Designing a nanobody against an ABM domain-containing protein

The target is an ABM domain-containing protein from Campylobacterales, and the sequence shown may be just one domain of it.

Target sequence: MKNIVIVASIKVKEAFKDEVYNELLKLHKATHEFDEGCIQYDLHKDLSDENSFTFVETWENAEFLSKHEEKEHFKTFVSNIDGKIENLNIQKLEKLDI

Starting nanobody: QLQLVESGGGLVQAGGSLRLSCTASGFAFVTGWFRQGPGKEREFVASINRILGNTNYADSVKGRFTISRDNAKNTLYLQMNSLKSEDTAVYYCAALGMYFANSESYWENEAYWGKGTRVTVSS

A model of the two together, with the target as the first chain:
């Protein structure tokens, strides 16, 4: 069984930084509380850009990741950040066994 | 399970316009249109990202087609203007989750697909 690692980076529009940060905190809390198959879900600030944040996530498999996207707290997060971010980059990774 | 239902296809003369609609039964994060012409492989037409709002178009339709969405109705639109006979195809609505939207390779294997709606452009 191969875990999926996600590196999801979001650059927030400066005018909405505090608002979007609060939404990131809510998503972090709800994901840890409710989302099966979540092995890791860590929020990071970018040391070179005060308006950028990164989730590092590990999910047991793709089905649990898909269920995460269907949760009301995820949908609410997406709705509440609409129009407030400048960039979004998501990498899906598999850890090499080395 | 996400379901996608296309509508708005039909017969139209060259130079005409048509608007396709796609209604999703659930959450769709990146949505797009593909088409398959007679004897051809399915090809990308247009996509729109729900969060960023950015759009992407195949070169063959740029300036003629416009993708848009109504998030409240969970509906995706494709406005097709200045239609050509080459636009004759079955048009498919497709959706990806947020975590699968970074690459065209995800469309084939990870997307949810509608059943398609036929567009015929006559000269």
């Amino acid at each position: 069984m191969k875990n999926i690692v996600i590196v999801a980076s979001i650059k927030v529009k400066e005018a909405f930084k505090d608002e979007v940060y609060n939404e990131l905190l809510k998503l972090h809390k709800a994901t840890h509380e409710f989302d099966e198959g979540c092995i890791q879900y860590d929020l990071h600030k970018d040391l070179s850009d005060e308006n950028s944040f990164t989730f590092v996530e590990t999910w047991e498999n793709a089905e649990f990741l898909s269920k995460h996207e269907e949760k009301e707290h995820f949908k609410t997060f997406v709705s509440n950040i609409d129009g407030k971010i400048e960039n979004l980059n998501i990498q899906k990774l598999e850890k090499l066994d080395i | 399970q996400l379901q996608l239902v296309e509508s708005g296809g039909g017969l139209v003369q060259a130079g005409g316009s048509l608007r396709l609609s796609c209604t999703a039964s659930g959450f769709a994060f990146v949505t797009g249109w593909f088409r398959q012409g007679p004897g051809k492989e399915r090809e990308f037409v247009a996509s729109i990202n729900r969060i960023l709002g950015n759009t992407n178009y195949a070169d063959s339709v740029k300036g003629r087609f416009t993708i848009s969405r109504d998030n409240a109705k969970n509906t995706l639109y494709l406005q097709m203007n200045s239609l050509k006979s080459e636009d004759t195809a079955v048009y498919y609505c497709a959706a990806l989750g947020m975590y699968f939207a970074n690459s065209e390779s995800y469309w084939e294997n990870e997307a949810y697909w509608g059943k398609g709606t036929r567009v015929t452009v006559s000269s």

The site spans target helices, including L65, H68, E69, F74 and V78, strands, including I6, E57, L88, I90 and K92, and a loop carrying I85. Numbering runs sequentially along each chain, with no antibody scheme. Residues belong to the binder unless marked as the target's.

All structures and outcomes here are computed predictions, untested by experiment. Each mutant is built on and compared with the best design so far, called the reference, which changes only when a mutant beats it.

Problem 1. What's the verdict on A28T, I51L and M98L together?

Solution. Favourable: predicted binding improves, and all three carry forward. L51 keeps isoleucine's contacts with target V78 and I85 and adds target I81. L98 retains a backbone hydrogen bond to target E69 and packing against target L88, but loses target F74 and I90. Position 28 makes no lasting contact either way. Leucine may fit the hydrophobic patch better at 51, but no substitution can be credited alone.

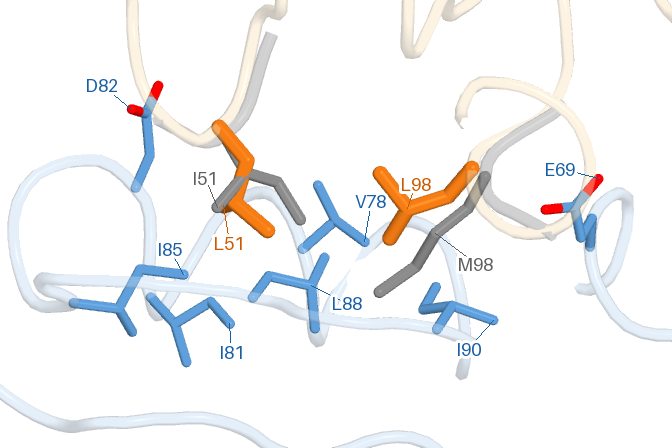
M98L and I51L near target E69, V78, I81, I85 and L88, with old side chains gray, new ones orange and target residues blue. Throughout, dashed lines are the polar contacts of just the one model drawn; the text follows the consensus of the predictions, so the two can differ.

Problem 2. Gain, loss or no change from R50V, L51I and L98K?

Solution. A large predicted loss, with no reliable bound structure. In the reference, R50 only grazes target V78, S79 and D82, while L51 and L98 meet hydrophobic side chains. Burying lysine's charge near target L88 could be costly, though the other substitutions may contribute.

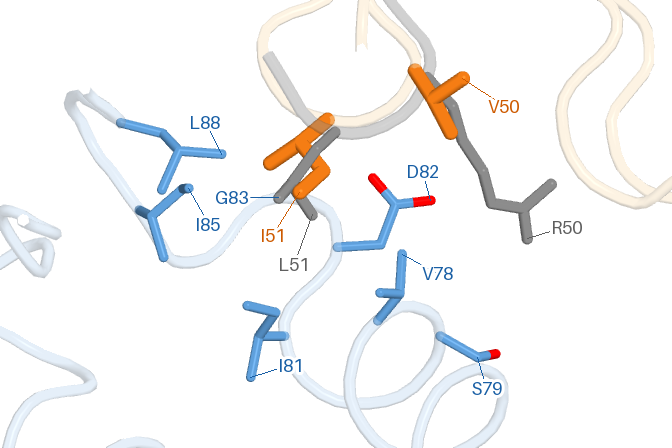
L51I and R50V laid onto the earlier design's pose, near target V78, S79, I81 and D82.

Problem 3. True or false: compared with the reference, L96V with E104P changes binding very little.

Solution. False; modelled binding improves, and both are kept. Neither position touches the target consistently, before or after. Elsewhere, L98 loses contact with target L88, and F100 with target K92. Proline might stiffen the binding loop, but the contacts do not explain the gain.

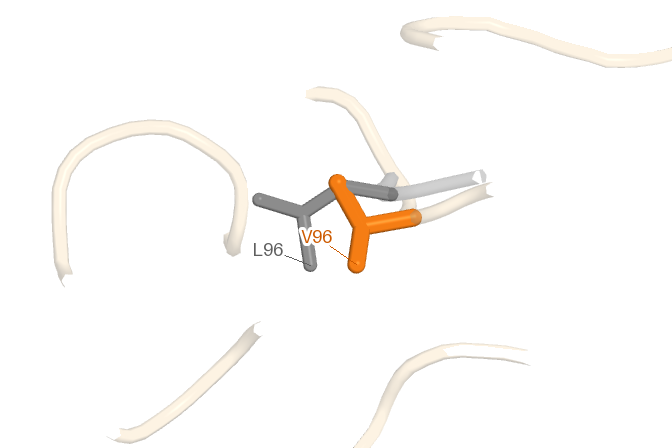
L96V, with no target residue close enough to draw.

Problem 4. Can I order S103N with E110Y without worrying about losing binding?

Solution. Yes, as far as predictions go: binding should improve, and this mutant becomes the reference. Neither the old nor the new side chains hold a contact with the target, so the benefit has no evident source at the interface.

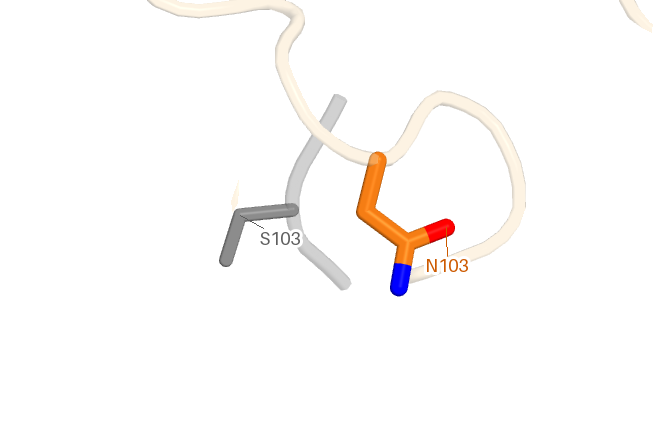
S103N, with the old binder laid onto the new pose and no target residue near enough to draw.

Problem 5. Is binding impaired by R50F with L98K?

Solution. Yes, severely in the prediction, and the mutant cannot be placed with confidence. R50 was only brushing the target, whereas L98 in this reference lies against target F74 and L88. Lysine again looks ill suited to those nonpolar neighbours, but it has again arrived with a change at 50, so the causes cannot be separated.

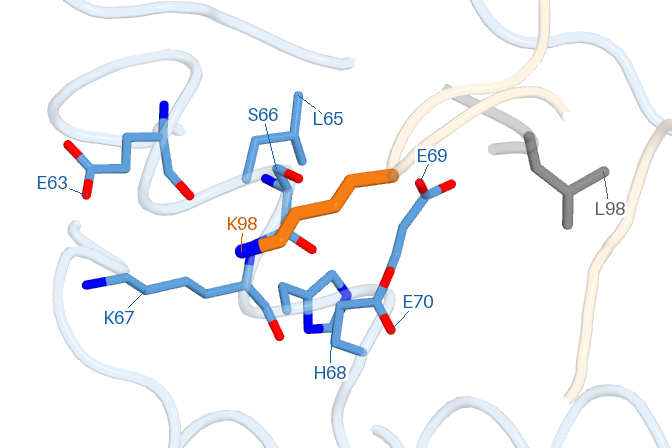
L98K laid onto the earlier design's pose, near target L65, H68, E69 and E70.

Problem 6. What's the verdict on R50L with L51Y?

Solution. Unfavourable, with much weaker predicted binding and no dependable pose. L51 sat among target V78, I81 and I85, where tyrosine may be too bulky or polar. Removing the charge of R50 near target D82 could also matter.

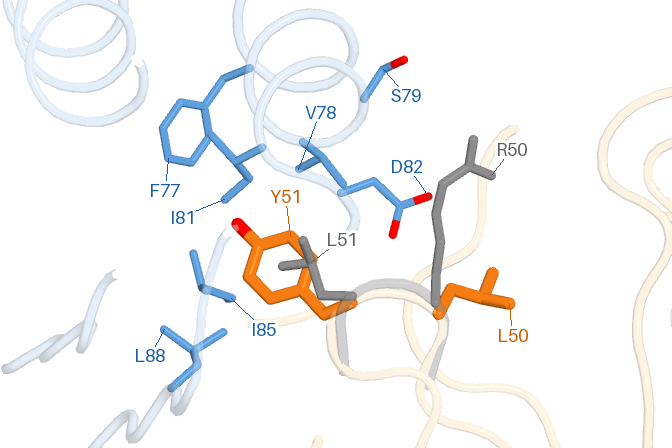
L51Y and R50L beside target V78, I81, D82 and I85.

Problem 7. Gain, loss or no change from L98M with F100R?

Solution. A large computed loss, leaving the bound arrangement uncertain. In the reference, F100 rests on target L65, S66 and E69. Methionine at 98 was compatible with the starting interface, so suspicion falls more on swapping a flat aromatic ring for flexible, charged arginine.

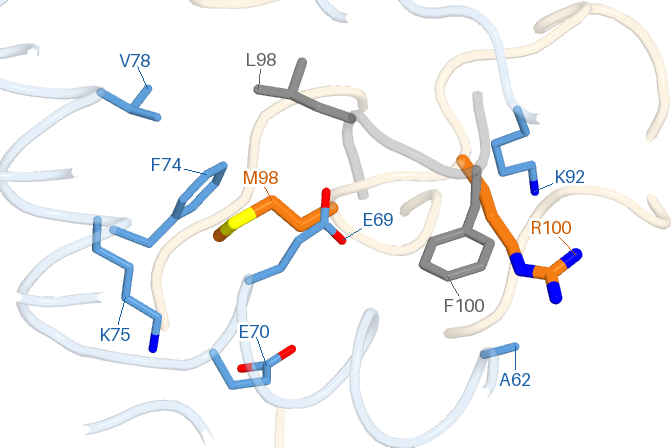
L98M and F100R laid onto the earlier design's pose, near target A62, E69, F74 and K92.

Problem 8. True or false: F29L with G97I leaves binding close to that of the reference.

Solution. False; predicted binding deteriorates sharply, and no convincing complex emerges. F29 was packed against target F74 and V78, and G97 just reached target E69. Leucine may cover that surface less well, or isoleucine may crowd a spot where glycine needs no room for a side chain.

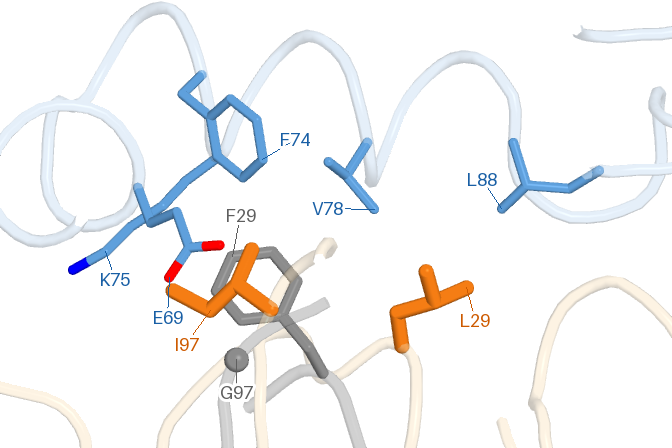
F29L and G97I with target E69, F74 and V78.

Problem 9. Can I order L51I, V96L and N103S together without risking binding?

Solution. No, binding is expected to drop steeply. All three restore starting residues. I51 keeps target V78 and I85 but loses target I81, while 96 and 103 still make no stable contact. Further along, Y99 loses a backbone hydrogen bond to target K92 and F100 leaves target L65 and S66, although N102 gains a hydrogen bond to the backbone of target I90. This suggests that the loop has shifted.

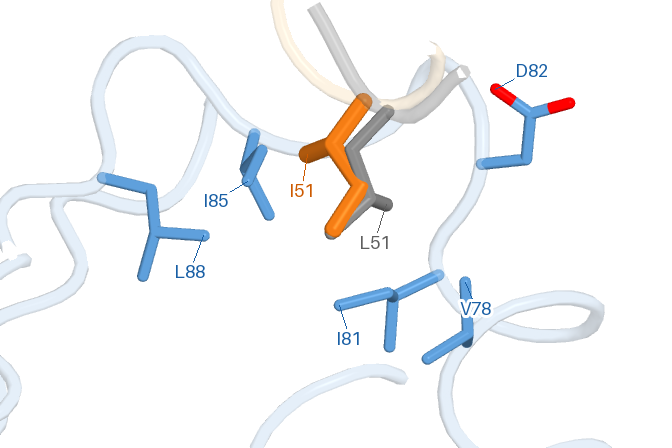
L51I among target V78, I81, I85 and L88.

Problem 10. Is binding impaired by L51I alone?

Solution. No, predicted binding is about the same, and the reference keeps L51. Isoleucine trades target I81 for target L88, one hydrophobic partner for another. F29 gains target E69, L98 exchanges target F74 for target I90, and Y112 loses its hydrogen bond to target E70. The previous loss therefore probably involved V96L, N103S or both, even though neither is a contact position.

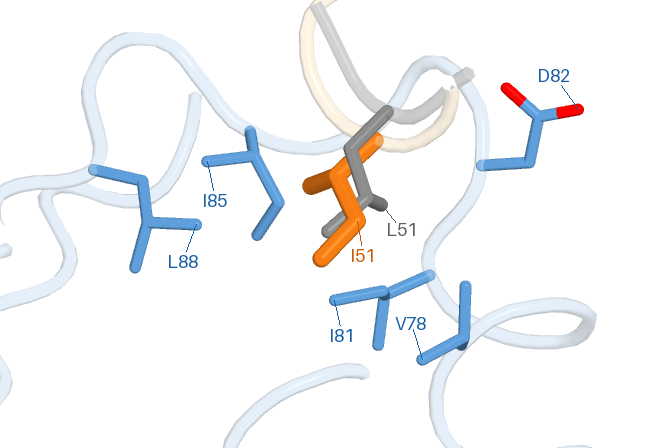
L51I beside target V78, I81, D82, I85 and L88.

Problem 11. What's the verdict on L51V, Y99T and Y112N?

Solution. Strongly unfavourable for modelled binding, with no trustworthy pose. Y99 had nestled among target I6, E57, L65, H68, E69, F74 and I90, hydrogen bonding to target E57 and H68. Threonine is probably too short to do that job. The reference's L51 packing and Y112 bond to target E70 are also at stake, so blame cannot be pinned on one position.

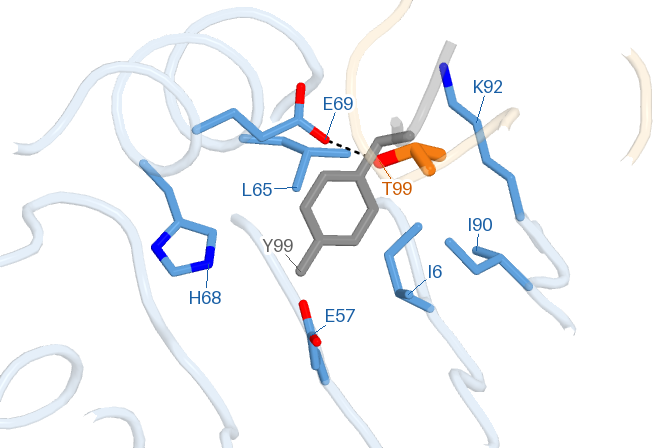
Y99T with target I6, E57, L65, H68 and I90.

Problem 12. Gain, loss or no change from F29Y?

Solution. A predicted gain, and Y29 joins the reference. The ring still meets target F74 and V78, and the residue now also packs against target E69 and hydrogen bonds to its backbone. Tyrosine's hydroxyl plausibly adds a polar anchor without sacrificing aromatic packing. The gain comes despite Y112 losing its bond to target E70, which suggests that bond is dispensable.

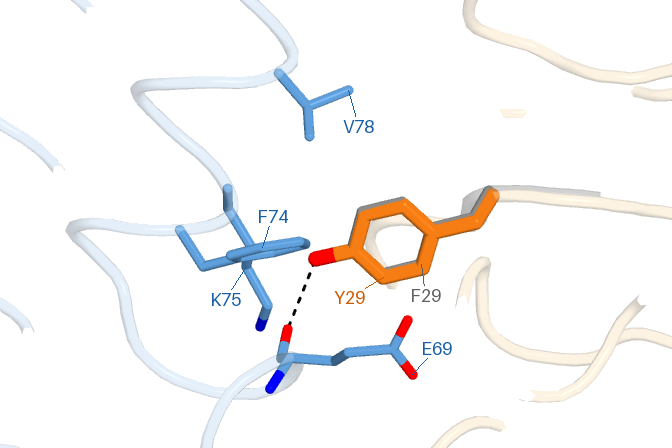
F29Y beside target E69, F74, K75 and V78.

Problem 13. True or false: R50L, L51I and L52F together make little difference to binding.

Solution. False; computed binding deteriorates greatly. L50 loses arginine's faint contacts, and position 51 moves from target I81 and I85 to target V78. F52 keeps target I85 and N87 and adds target L88. Elsewhere, L98 loses target F74 and Y112 regains its bond to target E70. Since L51I alone was neutral earlier, the lost charge at 50 or extra bulk at 52 seems the likelier cause.

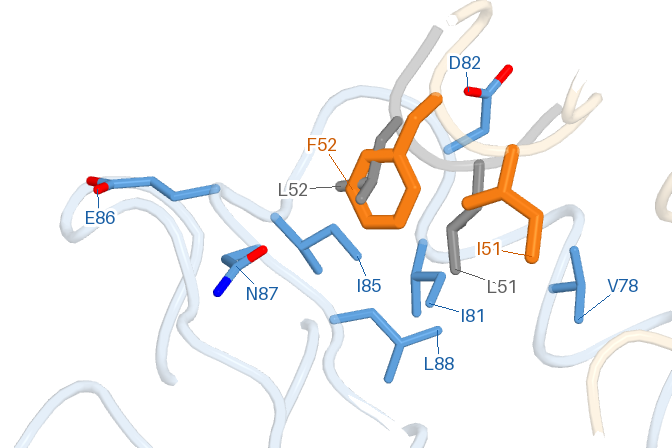
L52F and L51I near target V78, I81, I85, N87 and L88.

Problem 14. Can I order F100L without worrying about losing binding?

Solution. No, a large drop is predicted. Phenylalanine lay against target L65, S66 and E69, whereas leucine touches target K92 instead, and Y99 loses its backbone hydrogen bond to that lysine. Hydrophobicity alone seems insufficient here: the broad ring may seat the loop against the target helix.

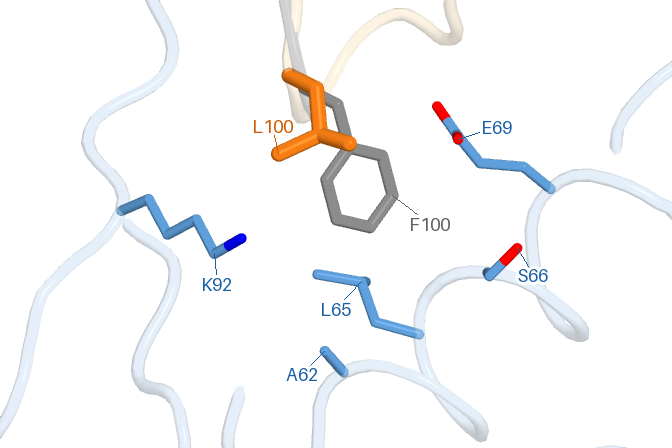
F100L with target L65, S66, E69 and K92.

Problem 15. Is binding impaired by Y99L with Y110D?

Solution. Yes, modelled binding is badly impaired. L99 keeps target L65, E69 and I90 but loses tyrosine's other contacts, including the hydrogen bonds to target E57 and H68. L98 also loses target F74. New contacts from F100 and Y106 to target K92, and from N102 to target I90, do not compensate. Position 110 has no persistent contact either way, so the missing ring and hydroxyl at 99 are the likelier cause, though Y110D could act indirectly.

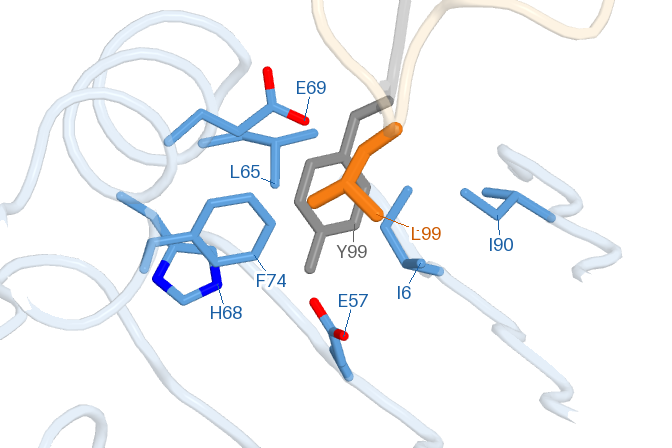
Y99L among target I6, E57, L65, H68, E69 and I90.

Problem 16. What's the verdict on L51V with L98V?

Solution. Unfavourable: predicted binding is far weaker, and the mutant's placement is unreliable. L51 reached target I81 and I85, and L98 reached target F74 and L88. Valine is also nonpolar, but it is shorter and branches nearer the backbone, so it may fall short at either patch.

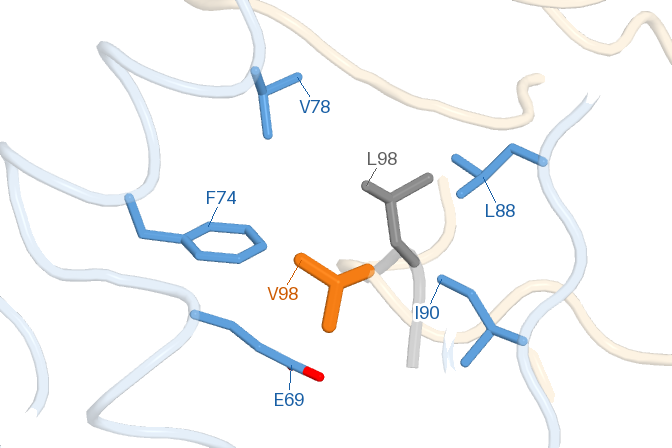
L98V near target E69, F74, L88 and I90.

Problem 17. Gain, loss or no change from Y99M?

Solution. A large predicted loss, with no credible bound structure. This time position 99 is isolated. Methionine offers hydrophobic bulk but lacks the ring and the hydroxyl, supporting the inference that this pocket needs aromatic packing, a partner for target E57 and H68, or both.

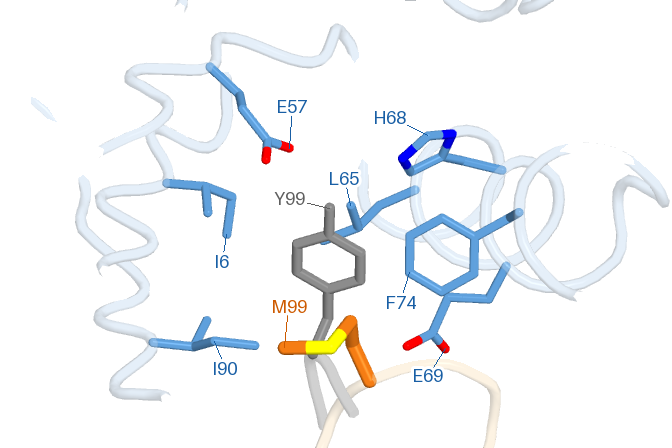
Y99M laid onto the earlier design's pose, among target I6, E57, H68 and F74.

Problem 18. True or false: R50K, L51I and L98M together hardly change binding.

Solution. False; predicted binding deteriorates, though less than in the other losses. K50 settles against target V78, which arginine only skimmed. I51 gives up target I81 for target V78 and L88, and M98 keeps target E69 and L88 but loses target F74. That lost packing may matter, but these conservative substitutions cannot be judged separately.

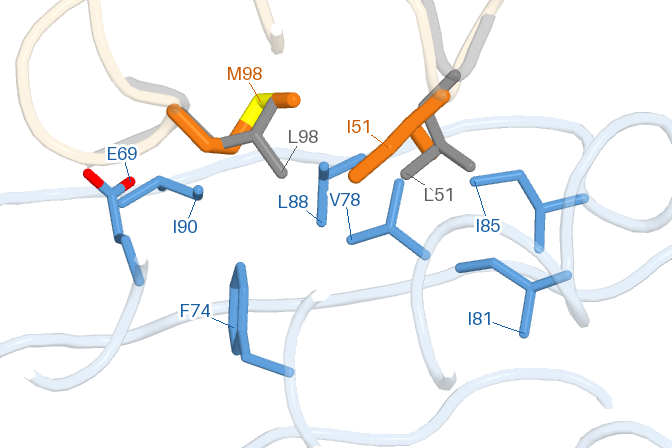
L51I and L98M with target E69, F74, V78, I81 and L88.

Problem 19. Can I order F27Y with L51H and expect to keep binding?

Solution. No, binding is predicted to fall heavily, and no pose is well supported. F27 lay against target K75 and V78, and L51 against target I81 and I85. Polar histidine probably suits those isoleucines poorly, although the added hydroxyl at 27 may also hurt.

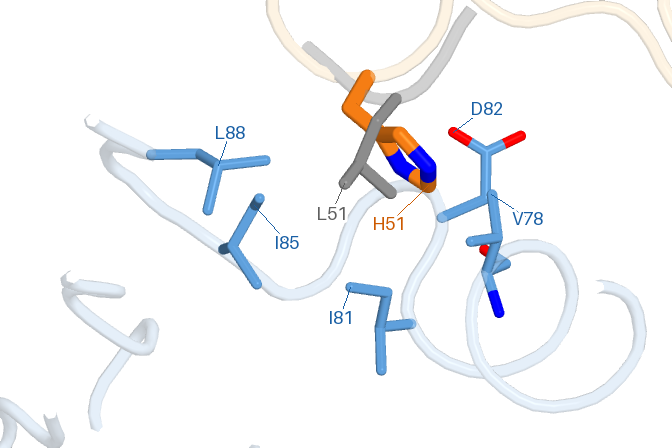
L51H beside target V78, I81, D82 and I85.

The best design overall is the mutant from Problem 12, carrying A28T, F29Y, I51L, L96V, M98L, S103N, E104P and E110Y. It is predicted to bind far better than the starting nanobody, and its interface is modelled with confidence.

Final nanobody: QLQLVESGGGLVQAGGSLRLSCTASGFTYVTGWFRQGPGKEREFVASINRLLGNTNYADSVKGRFTISRDNAKNTLYLQMNSLKSEDTAVYYCAAVGLYFANNPSYWENYAYWGKGTRVTVSS

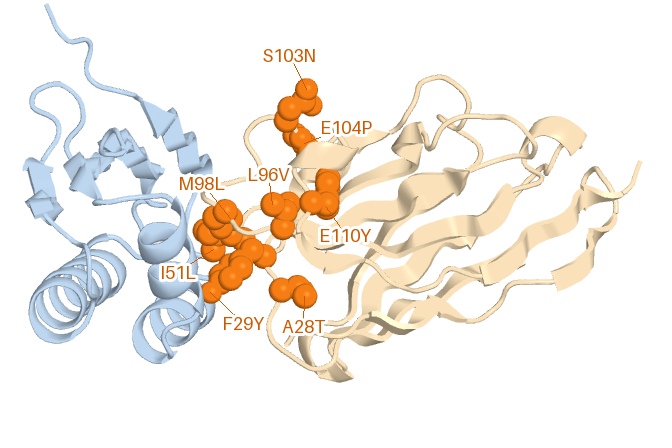
The whole final complex, with the target pale blue, the binder pale orange and side chains that differ from the start as orange spheres.

The predictions favour a binder built around aromatic residues. Y99 reaches between the target's helices and strands and hydrogen bonds to target E57 and H68. F100 covers target L65, S66 and E69, while Y29 combines packing on target F74 and V78 with a bond to the backbone of target E69. Single substitutions support each of these choices.

Around them, the predictions favour nonpolar side chains: F27 against target K75 and V78, leucine or isoleucine at 51 near target I85, L52 against target I85 and N87, and L98 against target F74 and L88. They also favour keeping R50, V96, G97, N103, P104 and Y110, despite little or no direct contact, though that evidence comes only from combined substitutions. They argue most clearly against nonaromatic replacements at 99 and 100 and, more tentatively, against lysine at 98, polar rings at 51, and shortening either of those leucines to valine.